The target was a DUF4351 domain-containing protein from an unclassified Nostoc.

Target sequence: MKHPLSNVHYNYYDEKIGLHQGIQQGIQQGMQRQLVRLLQRRFGEIPQELVVRLEGESVEKLESLMDTAIAVNSLDEFLQSYN

Starting minibinder: SLIARAFRIARLALKVAEGDPEALEELRKEVEAAREEVEDIDDGDEIREQLDEALDAIEKPGDPDFPERMLKIAERFAAIFGTDGYLDALEELQ

The two are predicted to dock like this:
């Protein structure tokens, strides 16, 4: 049910497209940093491999992983859910 | 939890900025629920202000700057719980 005009407004304006891409990257990076901070606060030092892996996750996945990070009781439990 | 809701708000605001009209109603519900959740917390003036600004933006989808306002909402809520906010939220949940 999406109108073609609304998609055009977001996808075809060169200035807005460039701005949107930079902001989306910043949002993803902010979410990754907050997730890492929560994991560190709850469970102590976490593997750098996990930090790097999280850097590649989508905003949608980071949201799901934040739900997991709040619900689990250990880093091992988090990793079992993640893997 | 309040942190997980902030991530959800950020994701939904991104979807709204990309032109997903169904995401707008879900975003409104999440922002309203977050606003109620933080009504009574100590030192919550800034998060309440951010949520009130988000509600104002959501009520004005016809504004020429609406997509940019949604992106700013997403950016703010992706990082709203910095070190201080994270500690405050964690203390309230425990």
């Amino acid at each position: 049910m999406k109108h073609p005009l609304s998609n055009v407004h977001y996808n075809y304006y060169d200035e807005k497209i460039g701005l949107h891409q930079g902001i989306q990257q910043g949002i993803q990076q902010g979410m990754q940093r907050q997730l890492v901070r929560l994991l560190q606060r709850r469970f102590g030092e976490i593997p750098q491999e996990l930090v790097v892996r999280l850097e590649g996750e989508s905003v949608e996945k980071l949201e799901s992983l934040m739900d997991t990070a709040i619900a689990v009781n250990s880093l091992d439990e988090f990793l079992q859910s993640y893997n | 939890s309040l942190i997980a809701r902030a991530f959800r708000i950020a994701r939904l605001a991104l979807k709204v900025a990309e032109g997903d009209p169904e995401a707008l109603e879900e975003l409104r519900k999440e922002v309203e629920a977050a606003r109620e959740e933080v009504e009574d917390i100590d030192d919550g003036d800034e998060i309440r202000e951010q949520l009130d600004e988000a509600l104002d933006a959501i009520e004005k989808p016809g504004d020429p700057d609406f997509p940019e306002r949604m992106l700013k909402i997403a950016e703010r809520f992706a990082a709203i719980f910095g070190t201080d906010g994270y500690l405050d939220a964690l203390e309230e949940l425990q």

All structures and effects on binding were computed, not measured.

The first candidate was Y86F, in binder helix 5, where the tyrosine had no steady target contact. It was predicted to bind less strongly than the starting design, which remained the current lead. The variant could not be placed confidently on the target, and the contacts did not explain why removing a hydroxyl mattered.

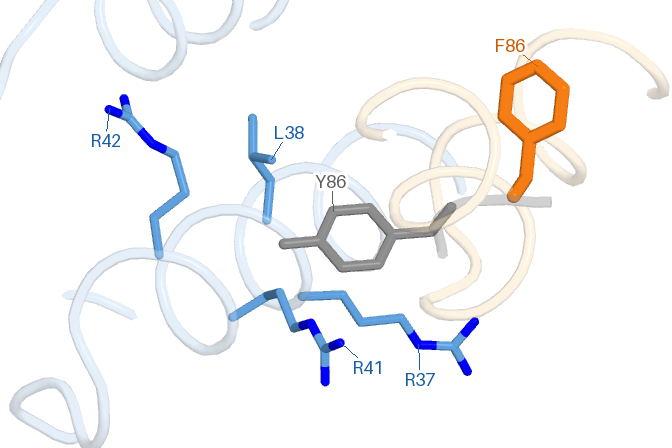
Y86F overlaid on the earlier pose near target R37, L38, R41 and R42, with the old side chain gray, the new one orange and target residues blue. These views use one predicted model apiece and draw its polar contacts as dashes; only those that persist from model to model count as bonds in the text.

E18K/G82P changed a helix 1 glutamate that hydrogen-bonded to target Q24 and a helix 4 glycine that grazed target Q34 and R37. The pair weakened predicted binding. No reliable pose emerged; the charge reversal or proline's strain on the helix could have been responsible.

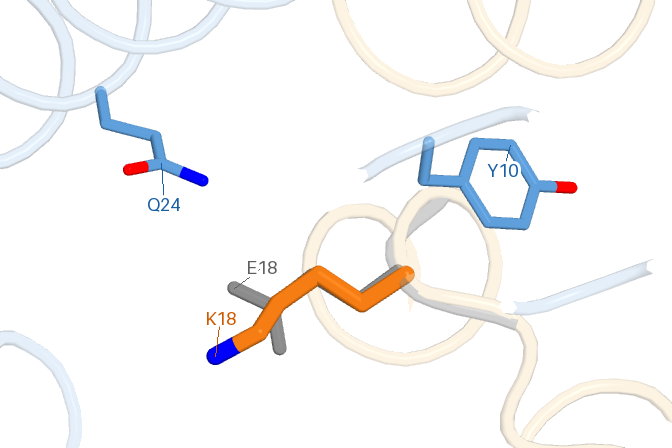
E18K overlaid on the earlier pose, with target Y10 and Q24.

F66L/P67A replaced two helix 4 residues, neither in steady contact with the target. It made predicted binding about the same and was not kept. The new residues made no lasting contact either, which probably explained the indifference.

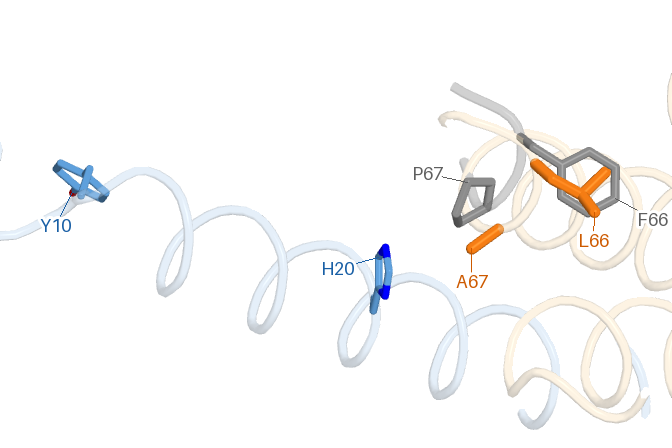
F66L/P67A with target Y10 and H20.

In F7E/E68D, the helix 1 phenylalanine had packed against target M31, Q34, L62, E63 and M66, while E68 in helix 4 had no stable contact. Following the substitutions, the modelled complex was less stable. Its arrangement was uncertain. A charge in a largely nonpolar site would plausibly be costly, but this candidate did not separate the two changes.

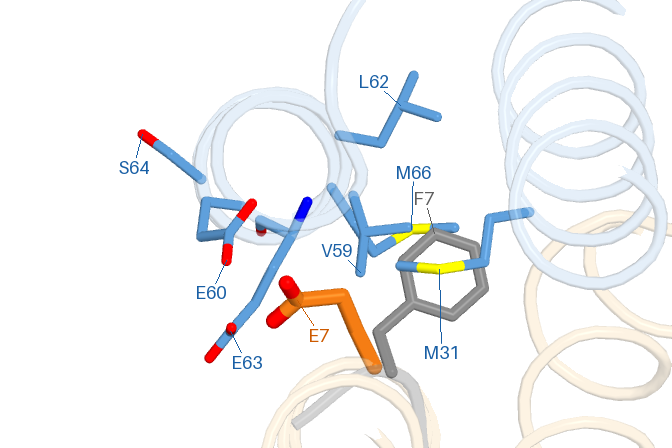
F7E overlaid on the earlier pose, with target M31, L62, E63 and M66.

R11E/A78L came next. Binder R11 lay against target V59, E60 and E63, forming a salt bridge with E63, and binder A78 touched target I27 and M31. For this variant, the predicted strength of binding shrank. There was no dependable pose. Glutamate at 11 would face like charges, a possible cause, though the leucine may also have contributed.

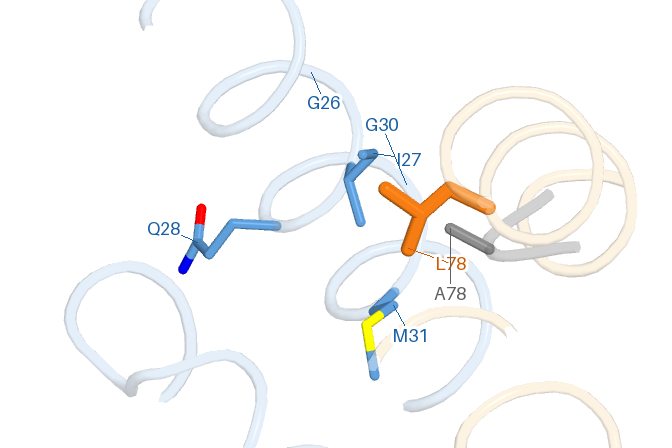
A78L overlaid on the earlier pose, with target G26, I27, G30 and M31.

D20Q removed the charge from a binder loop residue with no persistent target contact. The variant was predicted to bind less strongly than the current lead. It could not be positioned with confidence, and the contacts offered no reason.

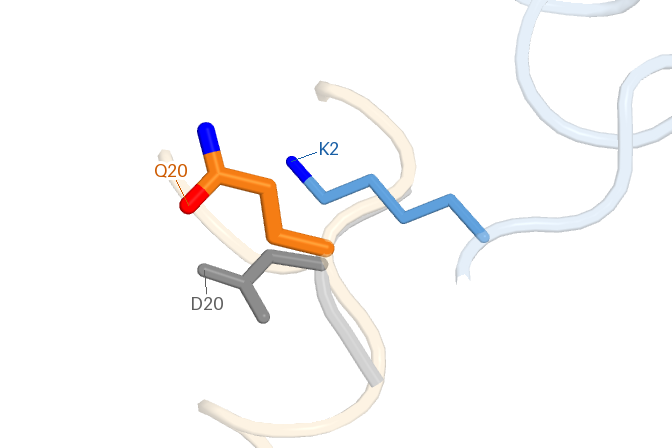
D20Q overlaid on the earlier pose, with target K2.

E68D was then tried alone, shortening the helix 4 glutamate that had no steady target contact. It weakened predicted binding. The pose was again uncertain, perhaps because aspartate suits helices less well. The earlier F7E/E68D result therefore could not be blamed on F7E alone.

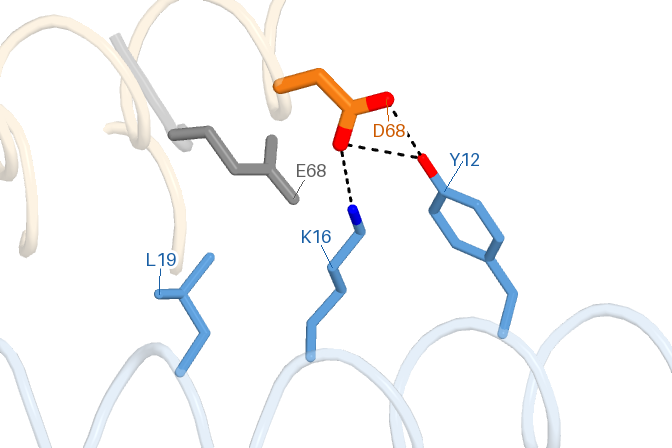
E68D with target Y12, K16 and L19.

A74L/F81L altered helix 4, where A74 rested on target I27 and F81 made a backbone hydrogen bond to target Q34. It made predicted binding much stronger and became the current lead. L74 still touched I27, while L81 kept the hydrogen bond and added packing on target I27 and G30. The pose shifted: binder P67 and E68 reached target Y13 and Y12, and binder D84 formed a salt bridge with target R33. Binder E18 lost target Q24, and binder L71 lost target I23. The leucines may have fitted the nonpolar face of the target helix better, though neither was tested alone.

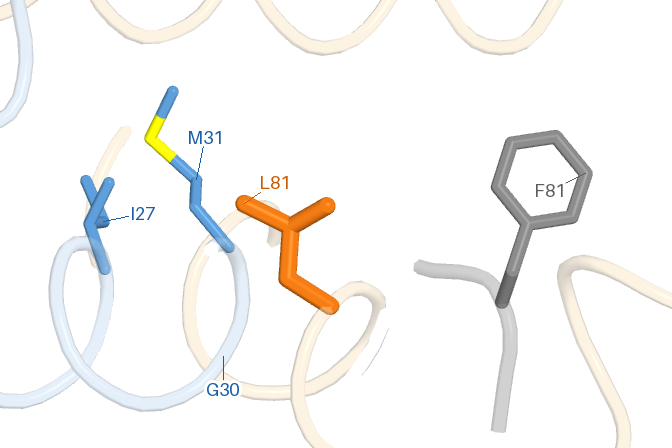
F81L with target I27, G30 and M31, the old binder overlaid on the new pose.

L87N/E91R changed helix 5, where L87 now packed on target Q34 and E91 formed a salt bridge with target R41. The resulting complex was predicted to be less stable. Neither new residue held a contact, probably because asparagine offered less nonpolar surface and arginine repelled R41.

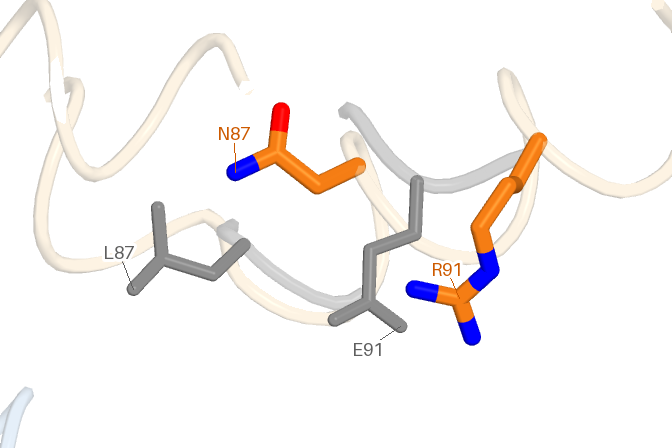
L87N/E91R, the old binder overlaid on the new pose, with no target residue close enough to draw.

In A17K/D84T, helix 1 residue A17 had a backbone hydrogen bond to target Y13, and loop residue D84 had salt bridges to target R33 and R37, plus a backbone hydrogen bond to R37. Predicted binding strength fell. K17 packed on target I23, but T84 only brushed R33. The pose moved, breaking the contacts of binder P67 and E68 and a salt bridge from binder D88 to R37. Losing an acid beside the arginines may have contributed.

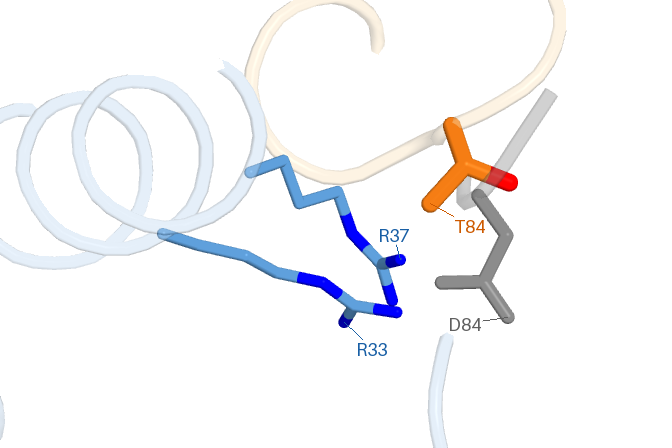
D84T with target R33 and R37.

A4V/F7L changed a helix 1 alanine that skimmed target M66, D67 and I70, along with the phenylalanine seated among target M31, Q34, L62, E63 and M66. The variant was predicted to bind far less strongly than the current lead. No trustworthy pose was found. Leucine may have underfilled the ring's site, or valine may have crowded its neighbors.

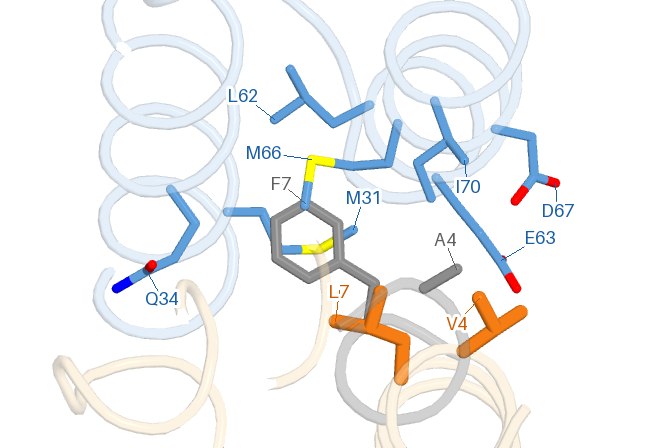
A4V/F7L with target M31, L62, M66, D67 and I70.

F7W put a larger aromatic ring into that same site around target M31, L62 and M66. It greatly weakened predicted binding. The model could not settle on a pose. As the only change, it suggested that the site required phenylalanine's size and shape, not merely a hydrophobic residue.

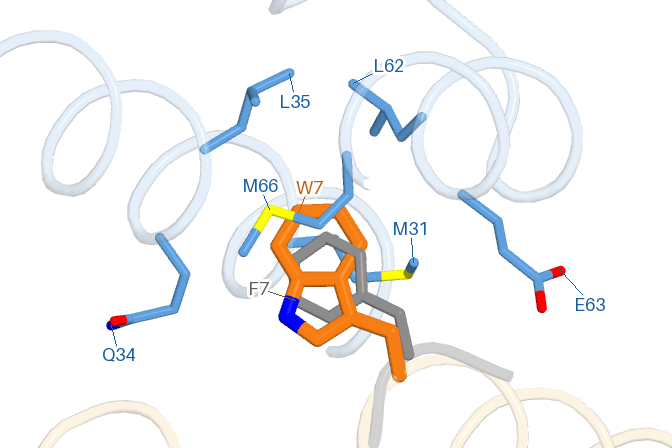
F7W with target M31, Q34, L35, L62, E63 and M66.

A17S/L87V replaced the alanine whose backbone bonded to target Y13 and the leucine lying against target Q34. It made predicted binding stronger and became the current lead. S17 hydrogen-bonded to target H20, while V87 packed on target L38 and made a backbone hydrogen bond to Q34. A small hydroxyl at 17 and a compact nonpolar group at 87 both seemed suitable, but their contributions were not separated.

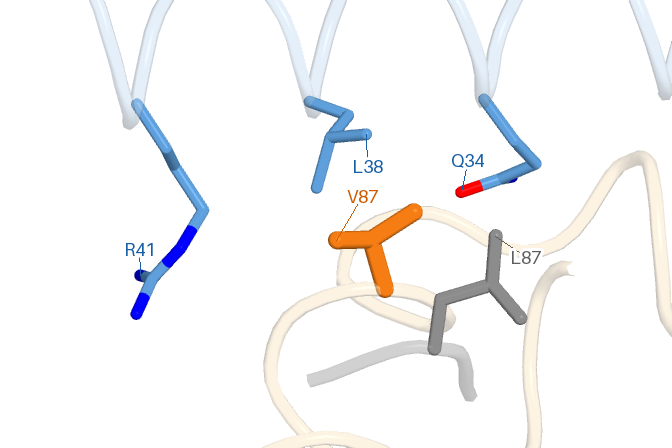
L87V with target Q34, L38 and R41.

L81N/Y86Q exchanged a leucine that packed on target G30 and bonded through its backbone to target Q34, and a tyrosine that now leaned on Q34. Following these substitutions, the modelled complex was less stable. N81 barely reached target Q34 and R37, and Q86 had no steady contact. In a shifted pose, binder F7, A10 and D84 gained packing on target L35, M31 and R41, respectively. However, binder R8 lost its salt bridges to target E63 and D67, and binder S17 its bond to target H20. The polar replacements probably supplied too little packing surface.

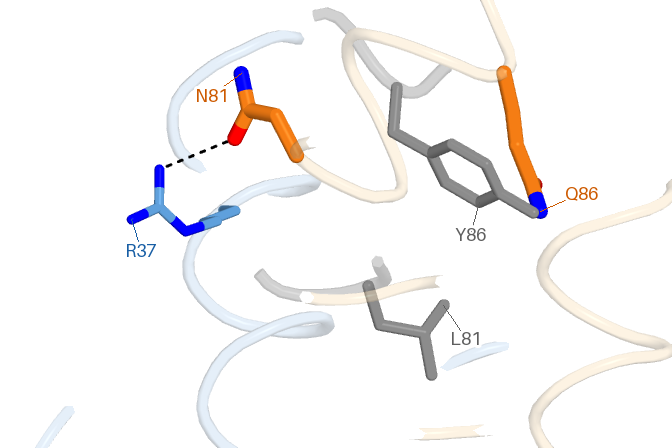
L81N/Y86Q with target R37, the old binder overlaid on the new pose.

A78Q lengthened the helix 4 residue that rested on target I27. Predicted binding strength grew, and this became the current lead. Q78 packed on target I23 and G26; binder D88 gained packing on target R37, while binder E18 lost contact with target H20. Glutamine's slender, flexible chain probably reached across the space left by the target glycine. Leucine had been tried here only alongside R11E, so the two could not be compared directly.

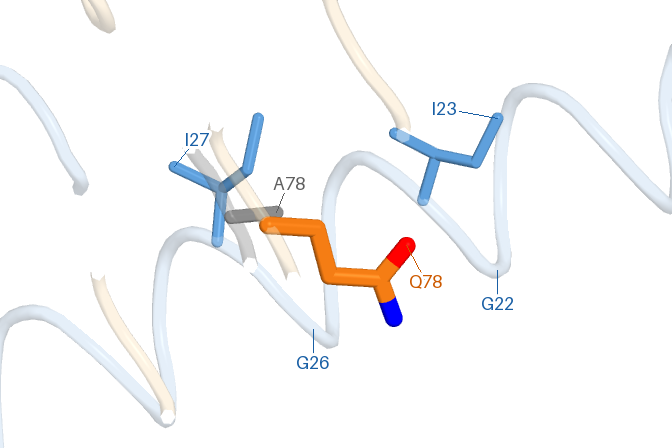
A78Q with target G22, I23, G26 and I27.

In R8G/L71F, helix 1 residue R8 had formed salt bridges with target E63 and D67, and helix 4 residue L71 had nestled against target Y13, L19, H20 and I23. The variant was predicted to bind far less strongly than the current lead. G8 only grazed E63, and F71 retained just I23. As the pose shifted, binder E18 regained H20, but binder E75 and Q78 lost their packing. Both the missing charge and a poorly fitting ring were plausible causes.

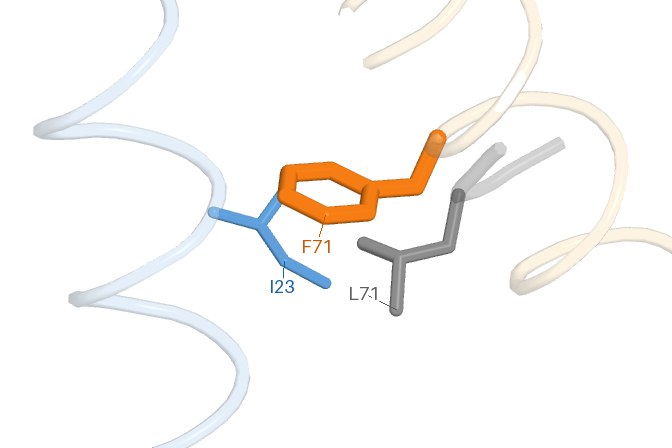
L71F with target I23, the old binder overlaid on the new pose.

A4E/F7L revisited the alanine bordering target M66, D67 and I70 and the phenylalanine packed around target M31, L62 and M66. It sharply weakened predicted binding. No confident placement resulted. F7L was shared with the earlier A4V candidate, making it the likelier cause, although position 4 might also have tolerated little bulk.

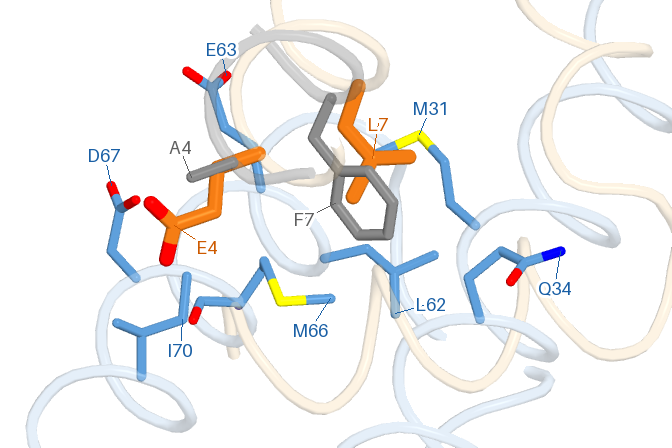
A4E/F7L overlaid on the earlier pose, with target M31, L62, M66, D67 and I70.

K15E/V16K changed a helix 1 lysine that formed a salt bridge with target E60 and a valine that lightly touched target L5 and Y10. It made predicted binding much weaker. Neither replacement held a contact, and the pose shifted, separating binder S17 from target H20 and binder E75 and Q78 from target I23. Repulsion between E15 and E60 was a likely contributor, though V16K was not tested separately.

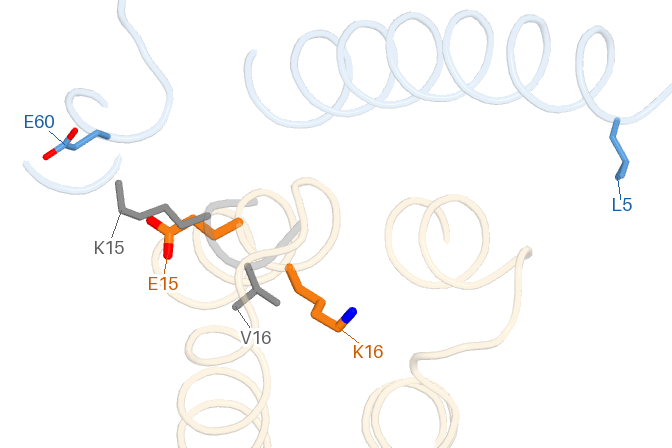
K15E/V16K with target L5 and E60.

The best design was the A78Q candidate, carrying A17S/A74L/A78Q/F81L/L87V. It had a confidently modelled interface and was predicted to bind far more strongly than the start.

Final sequence: SLIARAFRIARLALKVSEGDPEALEELRKEVEAAREEVEDIDDGDEIREQLDEALDAIEKPGDPDFPERMLKILERFQAILGTDGYVDALEELQ

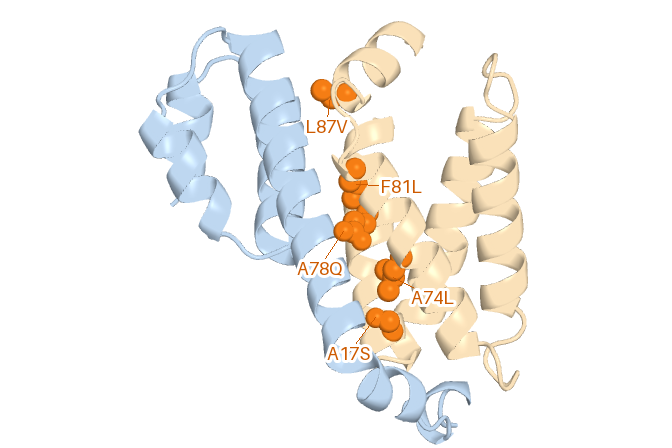
The final complex, with the target pale blue, the binder pale orange and the substituted side chains as orange spheres.

The predictions favored phenylalanine at binder position 7, against target M31, L62 and M66, with positive residues at 8, 11 and 15 facing target E60, E63 and D67. Along the target helix from L19 to G30, they favored leucines at binder 71, 74 and 81, glutamine at 78, and serine at 17 beside target H20. Near target Q34 and L38, binder Y86 and V87 supplied packing, while acids at binder 84, 88 and 91 suited the target's R33, R37 and R41.

The predictions disfavored replacing binder F7, removing or reversing those complementary charges, and putting small polar side chains at 81 or 87, though most of this evidence came from paired substitutions. Even Y86F, D20Q and E68D, made where the binder then had no steady target contact, lowered predicted binding.